# Designing a minibinder for a bacterial response regulator domain

A phenylalanine on a surface helix, just after a run of glutamates, is the landmark of this site. The target is a bacterial response regulatory domain-containing protein, and the binder is a helical miniprotein of 65 residues.

Target sequence: MHRILIVSEEEFLCDVIRLSLAGMRADVRCAPGVAAMERLSRRMLFDLVIVVGTSLFFSGRDVVRILRPPGLRKPLVYVVAWQQAEQSVLSLLECGVDQYLTFPVSLQRLRMKVANDLNRQL

Starting binder: DKSFIYAAIILQLDDDLIEALIDYTSKKLKKVEDSDDDSDSARRKRRLLIFLLRVLLFLSRERNA

This is the structural model for those sequences.
């Protein structure tokens, strides 16, 4: 059973993604922000963290460093956010973000990406 | 605009998720309406929840017709 954390300051978006992942063989939790994300990640090892962001500049670099210290390969980190400049997206990928998705996003496609990536991790 | 993006997300959802969100959004709206919080942010949250619920209910009727 995999552990998935969804991080979003927008409760509705966290709930949409959490509900779209329902029925997967995964324990899905929500954190309302980076502070809660950090507290939870100290207590539990997650296989995947999905960060739902309204701005990539304040969250992406720090989020990856908090979640995946040097030498670790877990968790995988997805970012789901508004459309951003190509340079900003490339910067996130260079920081170690594994997937970047823009709204509007097909939640069925997101669900399939999650299943595929978690299977490959095994 | 958040409302447009939320509507675009809702349009991608399957019927089971639409029904789950109707129940969830209705419960959240009831909590906001029962609250004593009369701030601008509470009023904005109420308006957003009403908008989301209307979109969700419209899609439920269209897909079940």
């Amino acid at each position: 059973m995999h552990r998935i954390l969804i991080v979003s300051e927008e409760e509705f978006l966290c709930d949409v993604i959490r509900l779209s992942l329902a029925g997967m063989r995964a324990d899905v939790r929500c954190a309302p922000g980076v502070a809660a994300m950090e507290r939870l990640s100290r207590r539990m090892l997650f296989d995947l963290v999905i960060v739902v962001g309204t701005s990539l500049f304040f969250s992406g670099r720090d989020v990856v460093r908090i979640l995946r210290p040097p030498g670790l390969r877990k968790p995988l980190v997805y970012v789901v956010a508004w459309q951003q400049a190509e340079q900003s997206v490339l910067s996130l990928l260079e920081c170690g973000v594994d997937q970047y998705l823009t709204f509007p996003v097909s939640l069925q496609r997101l669900r399939m990406k999650v299943a595929n990536d978690l299977n490959r991790q095994l | 605009d958040k409302s447009f993006i939320y509507a675009a997300i809702i349009l991608q959802l399957d019927d089971d998720l639409i029904e789950a969100l109707i129940d969830y959004t209705s419960k959240k709206l009831k909590k906001v309406e029962d609250s004593d919080d009369d701030s601008d942010s509470a009023r904005r949250k109420r308006r957003l929840l009403i908008f989301l619920l209307r979109v969700l209910l419209f899609l439920s009727r269209e897909r079940n017709a």

All structures and outcomes here are computed, with each effect read from a comparison of predicted interfaces and none measured. Each design makes several swaps in the reference, the best binder so far. Swaps always name binder residues.

## Around target E10, F12 and W82

Problem 1. Binder Y6 hydrogen-bonds to target E10 and packs against target F12. Binder L52 also meets that phenylalanine, while A20 grazes target L19. What does Y6S+A20I+L52F do?

Solution. Computed binding goes down, and no reliable pose emerges. Serine keeps a hydroxyl but loses the ring and its reach, a possible cause alongside the two bulkier side chains.

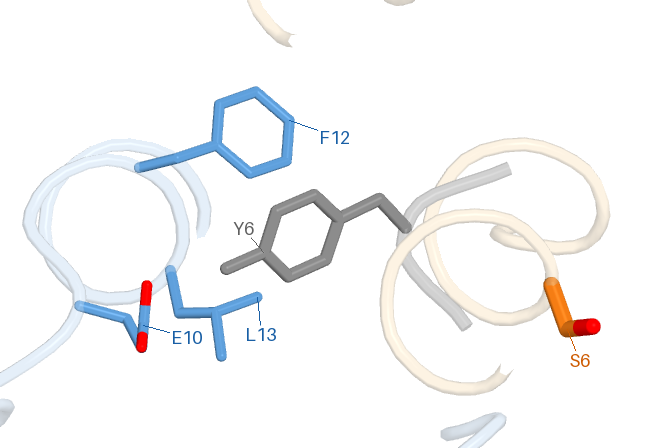
Y6S laid onto the earlier pose near target E10, F12 and L13, with the old side chain gray, the new one orange and target residues blue. The close-ups each come from a single predicted structure, whose polar contacts are dashed; a bond that most other predictions lack is treated as absent in the text.

Problem 2. Binder L17 rests on target L19, S20 and L107, and Y6 on target E10 and F12. How does Y6W+L17S fare?

Solution. It is a poorer predicted binder, with uncertain placement. Tryptophan is aromatic but lacks tyrosine's hydroxyl, and serine offers little to the target's leucines. Either could be responsible.

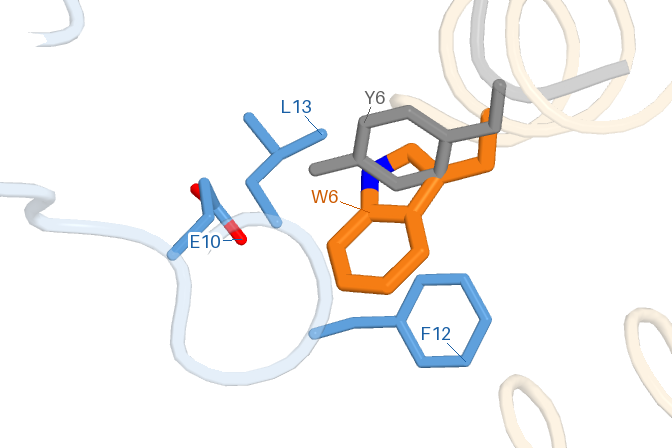
Y6W near target E10, F12 and L13.

Problem 3. Binder I5 touches target W82, I9 touches target L13 and F103, and L52 touches target F12. What follows from I5L+I9L+L52I?

Solution. Computed binding holds about level, so the reference stays. Binder L5 spreads across target L13, W82, F103 and P104, L9 shifts to target L107, and I52 keeps target F12. Binder Q12 gains hydrogen bonds to the target backbone at V105 and L107. These isomer exchanges seem to rearrange the interface without net benefit.

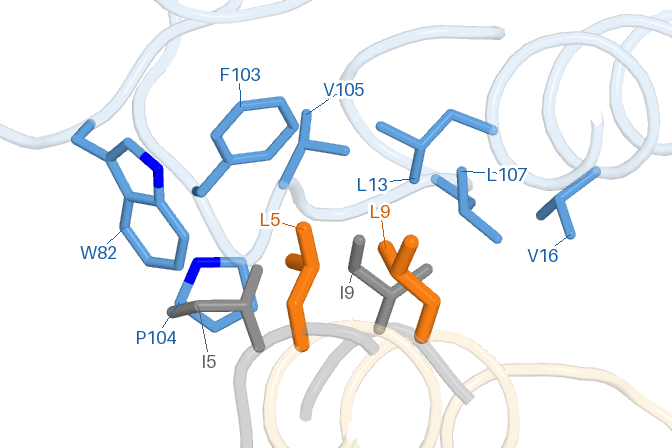
I5L+I9L among target L13, W82, F103, P104 and L107.

## The target helix from F12 to S20

Problem 4. Binder L21 lies against target V16 and L19, and L52 against target F12. What is the effect of L21W+L52I?

Solution. Computed binding drops, leaving no trustworthy pose. Since L52I was tolerated in design 3, suspicion falls on the tryptophan, which may be too large here.

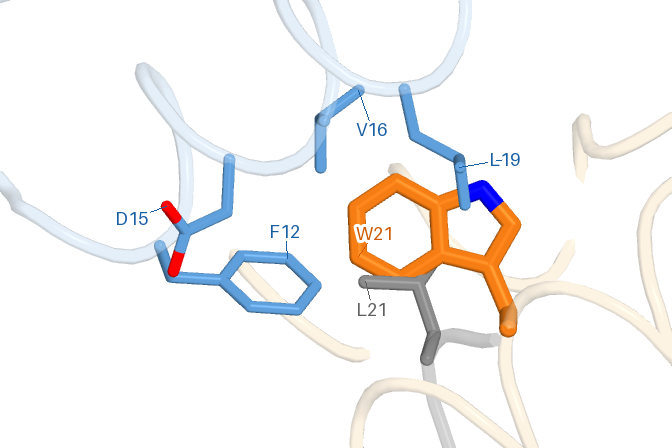
L21W near target F12, D15, V16 and L19.

Problem 5. Binder Q12 only brushes target V105, while L21 and L52 cover target V16, L19 and F12. How does Q12R+L21F+L52D compare?

Solution. The result is a poorer predicted binder that cannot be placed with confidence. A ring may fit badly at position 21, and aspartate brings charge to a nonpolar contact, but the effects cannot be separated.

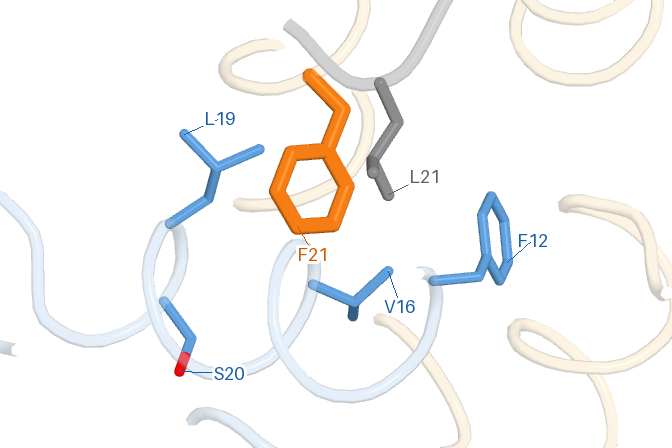
L21F near target F12, V16, L19 and S20.

## Binder helices 1 and 2

Problem 6. Binder Y6 engages target E10 and F12, and Q12 grazes target V105. What happens with Y6R+Q12H?

Solution. Computed binding falls, and the pose is unresolved. Arginine could in principle pair with target E10, but may be a poor substitute for a ring against target F12. The histidine's share is unknown.

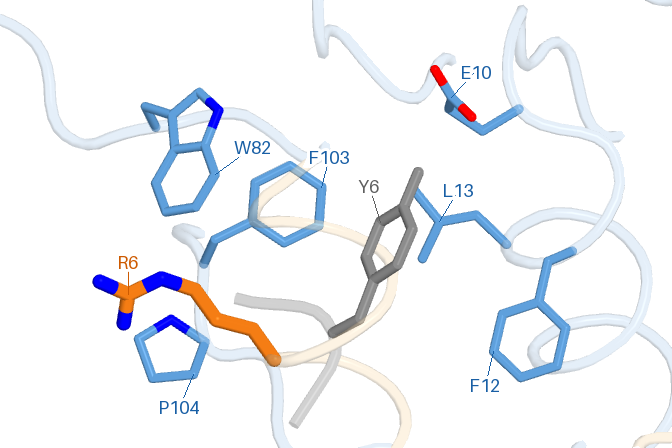
Y6R near target E10, F12, L13 and W82.

Problem 7. Binder I5 contacts target W82, and L17 contacts target L19, S20 and L107. Where does I5A+L17F lead?

Solution. It gives a poorer predicted binder with no dependable pose. Alanine may offer too little surface to the target's tryptophan, or phenylalanine may fit badly where leucine sat.

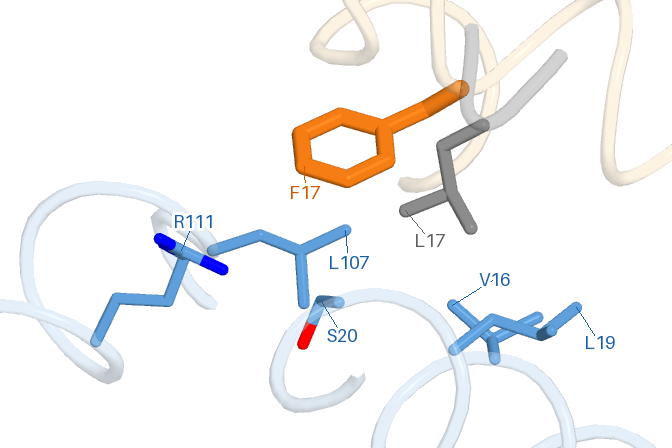
L17F near target V16, L19, S20 and L107.

Problem 8. Binder A20 skims target L19, L21 meets target V16 and L19, and Y24 packs against and hydrogen-bonds to target D15. What comes of A20L+L21Q+Y24F?

Solution. Down goes computed binding, and the placement is doubtful. Glutamine puts a polar amide on a greasy patch, a plausible cost. The missing hydroxyl and the enlarged residue 20 could also contribute.

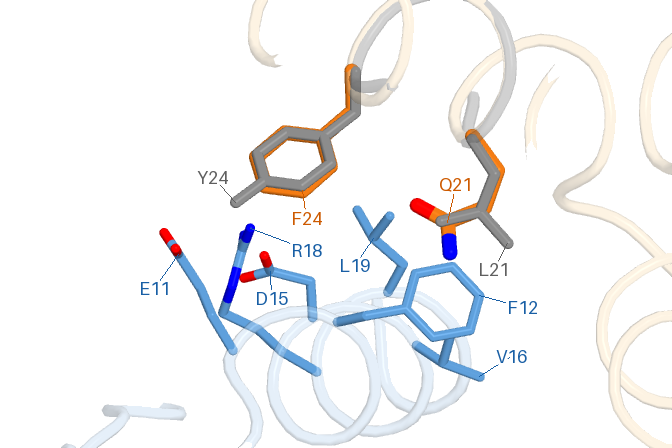
L21Q+Y24F laid onto the earlier pose near target D15, V16, R18 and L19.

Problem 9. Binder Y6 meets target E10 and F12, I9 meets target L13 and F103, and L52 meets target F12. How does Y6N+I9P+L52I perform?

Solution. This is a poorer predicted binder, without a credible pose. Proline lacks the backbone NH that a helix needs and may distort helix 1, while asparagine removes the aromatic contact.

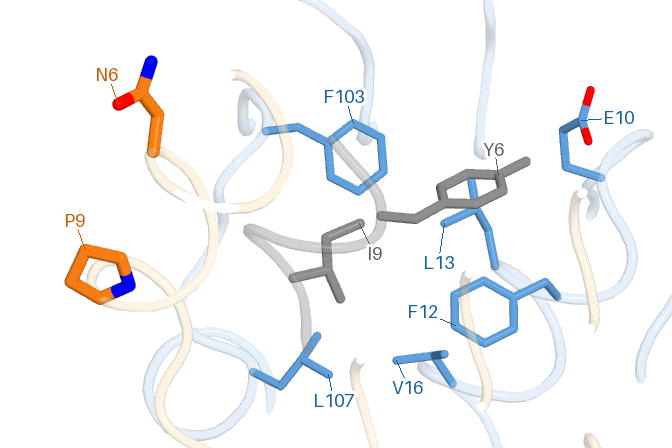
Y6N+I9P laid onto the earlier pose near target E10, F12, L13 and F103.

## Target W82, D15 and E11

Problem 10. Binder I5 leans on target W82, while T25 has no consistent target contact. What does I5M+T25Y change?

Solution. Computed binding goes up sharply, and this design becomes the reference. Binder M5 keeps target W82, and Y25 packs against target F12 and D15, hydrogen-bonding to the latter. Binder I9 gains target F12 and W82, though binder L13 loses target L107. Tyrosine plausibly suits a spot where a ring adjoins a carboxylate, but flexible methionine may share the credit.

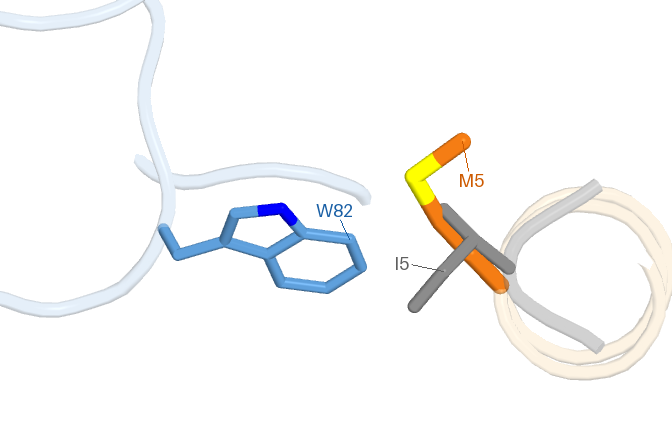
I5M beside target W82, with the old binder laid onto the new pose.

Problem 11. Binder K31 and L48 make no lasting target contact, and L52 touches target F12. What does K31A+L48R+L52I bring?

Solution. Computed binding goes down steeply. Binder R48 forms a salt bridge with target E11, I52 retains target F12, and A31 stays clear, but I9 loses target F12 and W82. The new charge pair apparently does not make up for disturbed packing.

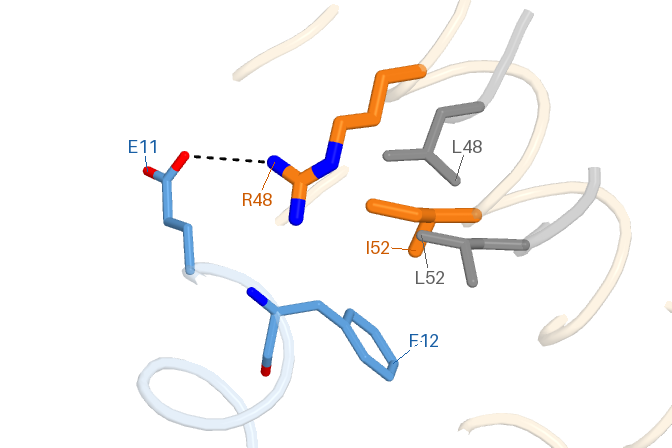
L48R+L52I near target E11 and F12.

Problem 12. In the reference, binder I9 touches target F12, W82 and P104, and L17 touches target L19 and S20. Binder Y24 lies on target D15 and L19 and hydrogen-bonds to target R18. How does I9V+L17I+Y24W fare?

Solution. It makes a poorer predicted binder. Binder V9 meets target F12, L13, V16 and W82, I17 keeps the same partners, and W24 retains the packing without the hydrogen bond. With so much contact preserved, the cause is unclear.

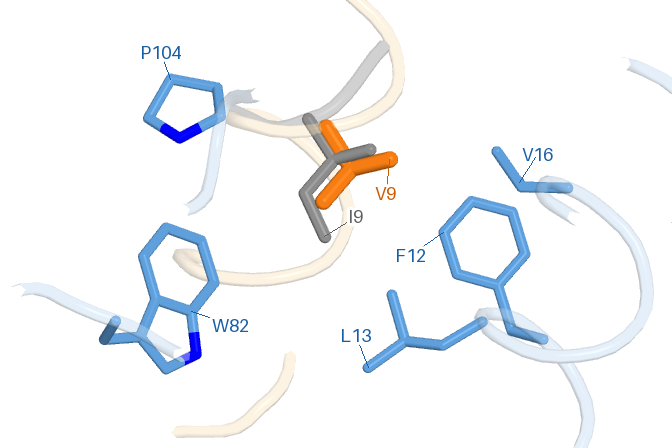
I9V among target F12, L13, V16, W82 and P104.

Problem 13. Binder Y6 still engages target E10 and F12, and L17 target L19 and S20. What results from Y6M+L17S?

Solution. Computed binding plunges, and no convincing pose remains. Methionine supplies neither ring nor hydroxyl, and serine removes nonpolar bulk. As in design 2, both positions change together, so neither can be singled out.

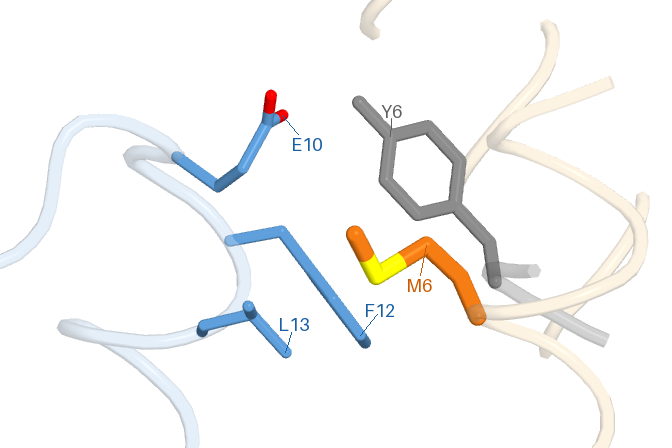
Y6M near target E10, F12 and L13.

## The edges of the interface

Problem 14. Binder Q12 now rests on target P104, Y24 contacts target D15, R18 and L19, and L49 has no stable target contact. What about Q12H+Y24V+L49F?

Solution. This is a better predicted binder and becomes the reference. Binder H12 keeps target P104, V24 only grazes target D15 and L19, and F49 brushes target E11. Binder Y6 gains target L13, L21 gains target F12, and K28 packs against target E11, while I9 loses target F12. A smaller residue 24 may let its neighbors settle, although no swap is isolated.

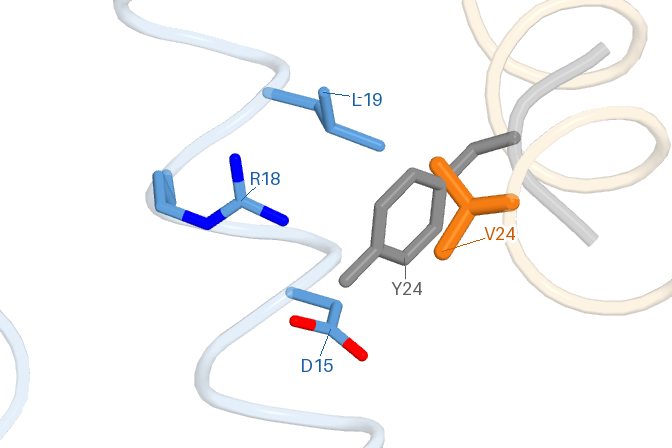
Y24V near target D15, R18 and L19.

Problem 15. Binder L11 and D36 have no regular target partner, while L52 meets target F12. What does L11K+D36G+L52I do?

Solution. Computed binding declines. Binder K11 and G36 remain off the target, and I52 keeps target F12. Binder I9 gains target F12 and L13, but packing is lost between binder K2, Y6 and K28 and target E10, L13 and E11, respectively. The effect may be indirect, through the binder's shape.

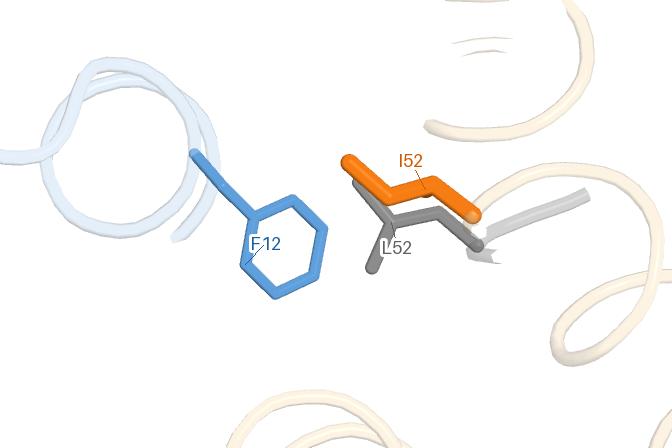
L52I beside target F12.

Problem 16. Binder A8 grazes target P104, K45 grazes target E11, and I50 has no persistent target contact. How does A8T+K45R+I50K compare?

Solution. Computed binding is essentially unchanged, and the reference stays. Binder T8 still only skims target P104, and K50 stays clear. Binder R45 forms a salt bridge with target E11 as K28 loses its packing there, perhaps an even trade.

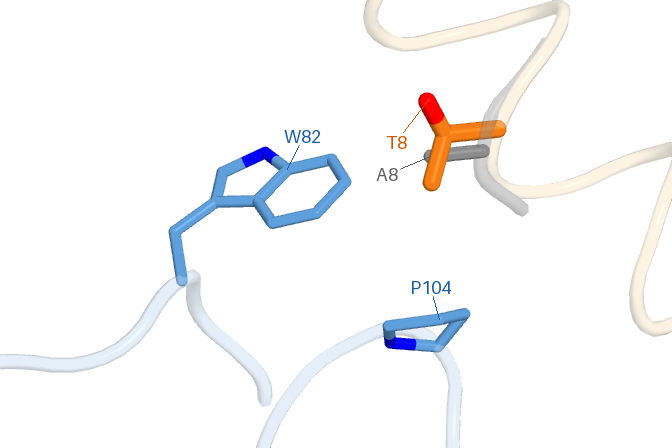
A8T near target W82 and P104.

## Around target E11 and F12

Problem 17. Binder K45 lightly touches target E11, and L52 sits against target F12. What follows from K45R+L52I?

Solution. It is a much poorer predicted binder. Neither new residue holds a target contact, although binder R46 pairs with target E11, I9 gains target V16, and V24 gains target L19. Each swap was tolerated in other company, so this combination may shift helix 3 away from target F12.

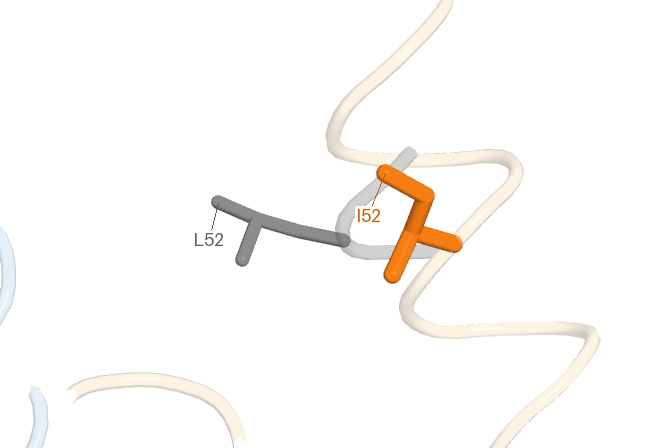
L52I with the old binder laid onto the new pose, and no target residue close enough to draw.

Problem 18. Binder M5 lies on target W82, and K28 forms salt bridges with target E11 and D15. What is the effect of M5A+K28Q?

Solution. Computed binding falls a long way. Binder Q28 loses contact with the target. Binder A5 still touches target W82, which F4 joins, while I9 leaves it for target L13 and V16. Lost charge pairing is a likely cause, though the smaller residue 5 may contribute.

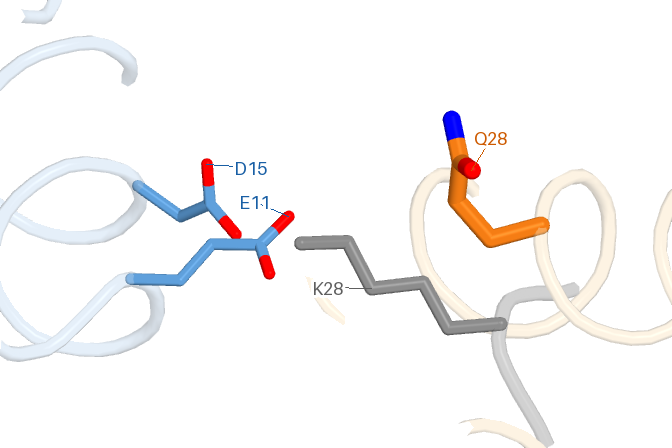
K28Q near target E11 and D15.

Problem 19. Binder I9 contacts target W82 and F103, V24 skims target D15 and L19, and K28 pairs with target E11 and D15. How does I9A+V24S+K28E perform?

Solution. A far poorer predicted binder results, with no reliable pose. Glutamate would face the target's acidic residues and probably be repelled, while alanine and serine reduce nonpolar surface.

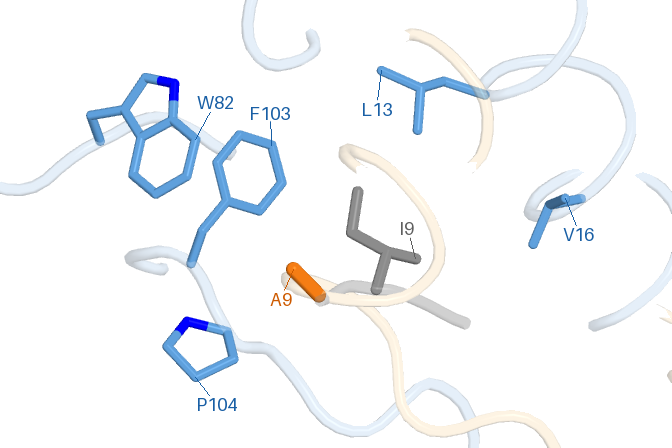
I9A among target L13, V16, W82, F103 and P104.

## What this target wants

The best design is design 14, which carries I5M+Q12H+Y24V+T25Y+L49F. It is a far better predicted binder than the start, and its modelled interface is confident.

Final binder: DKSFMYAAIILHLDDDLIEALIDVYSKKLKKVEDSDDDSDSARRKRRLFIFLLRVLLFLSRERNA

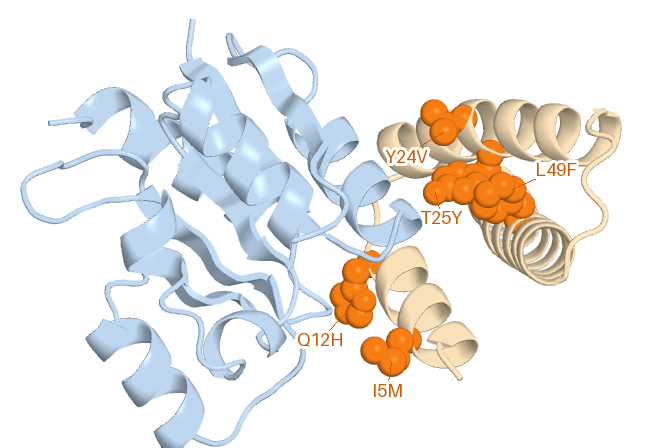
The final complex, with the target pale blue, the binder pale orange and side chains that differ from the start as orange spheres.

Because swaps always came in groups, advice on single positions is inference. The predictions favor surrounding target F12 with binder Y6, I10, L21, Y25 and L52, with the tyrosines also hydrogen-bonding to target E10 and D15. They favor sizeable aliphatic side chains at binder positions 5 and 9 against target W82 and F103, and leucines at 13, 17 and 21 over target V16, L19 and L107. Binder H12 rests on target P104, and position 24 can be as small as valine.

Along the acidic edge, the predictions favor binder K2 for target E10 and K28 for target E11 and D15, while extra salt bridges from helix 3 bring no net gain. They disfavor replacing binder Y6, putting rings or polar groups at 17 or 21, shrinking 5 or 9 to alanine, placing proline in helix 1, and removing or reversing the charge at 28.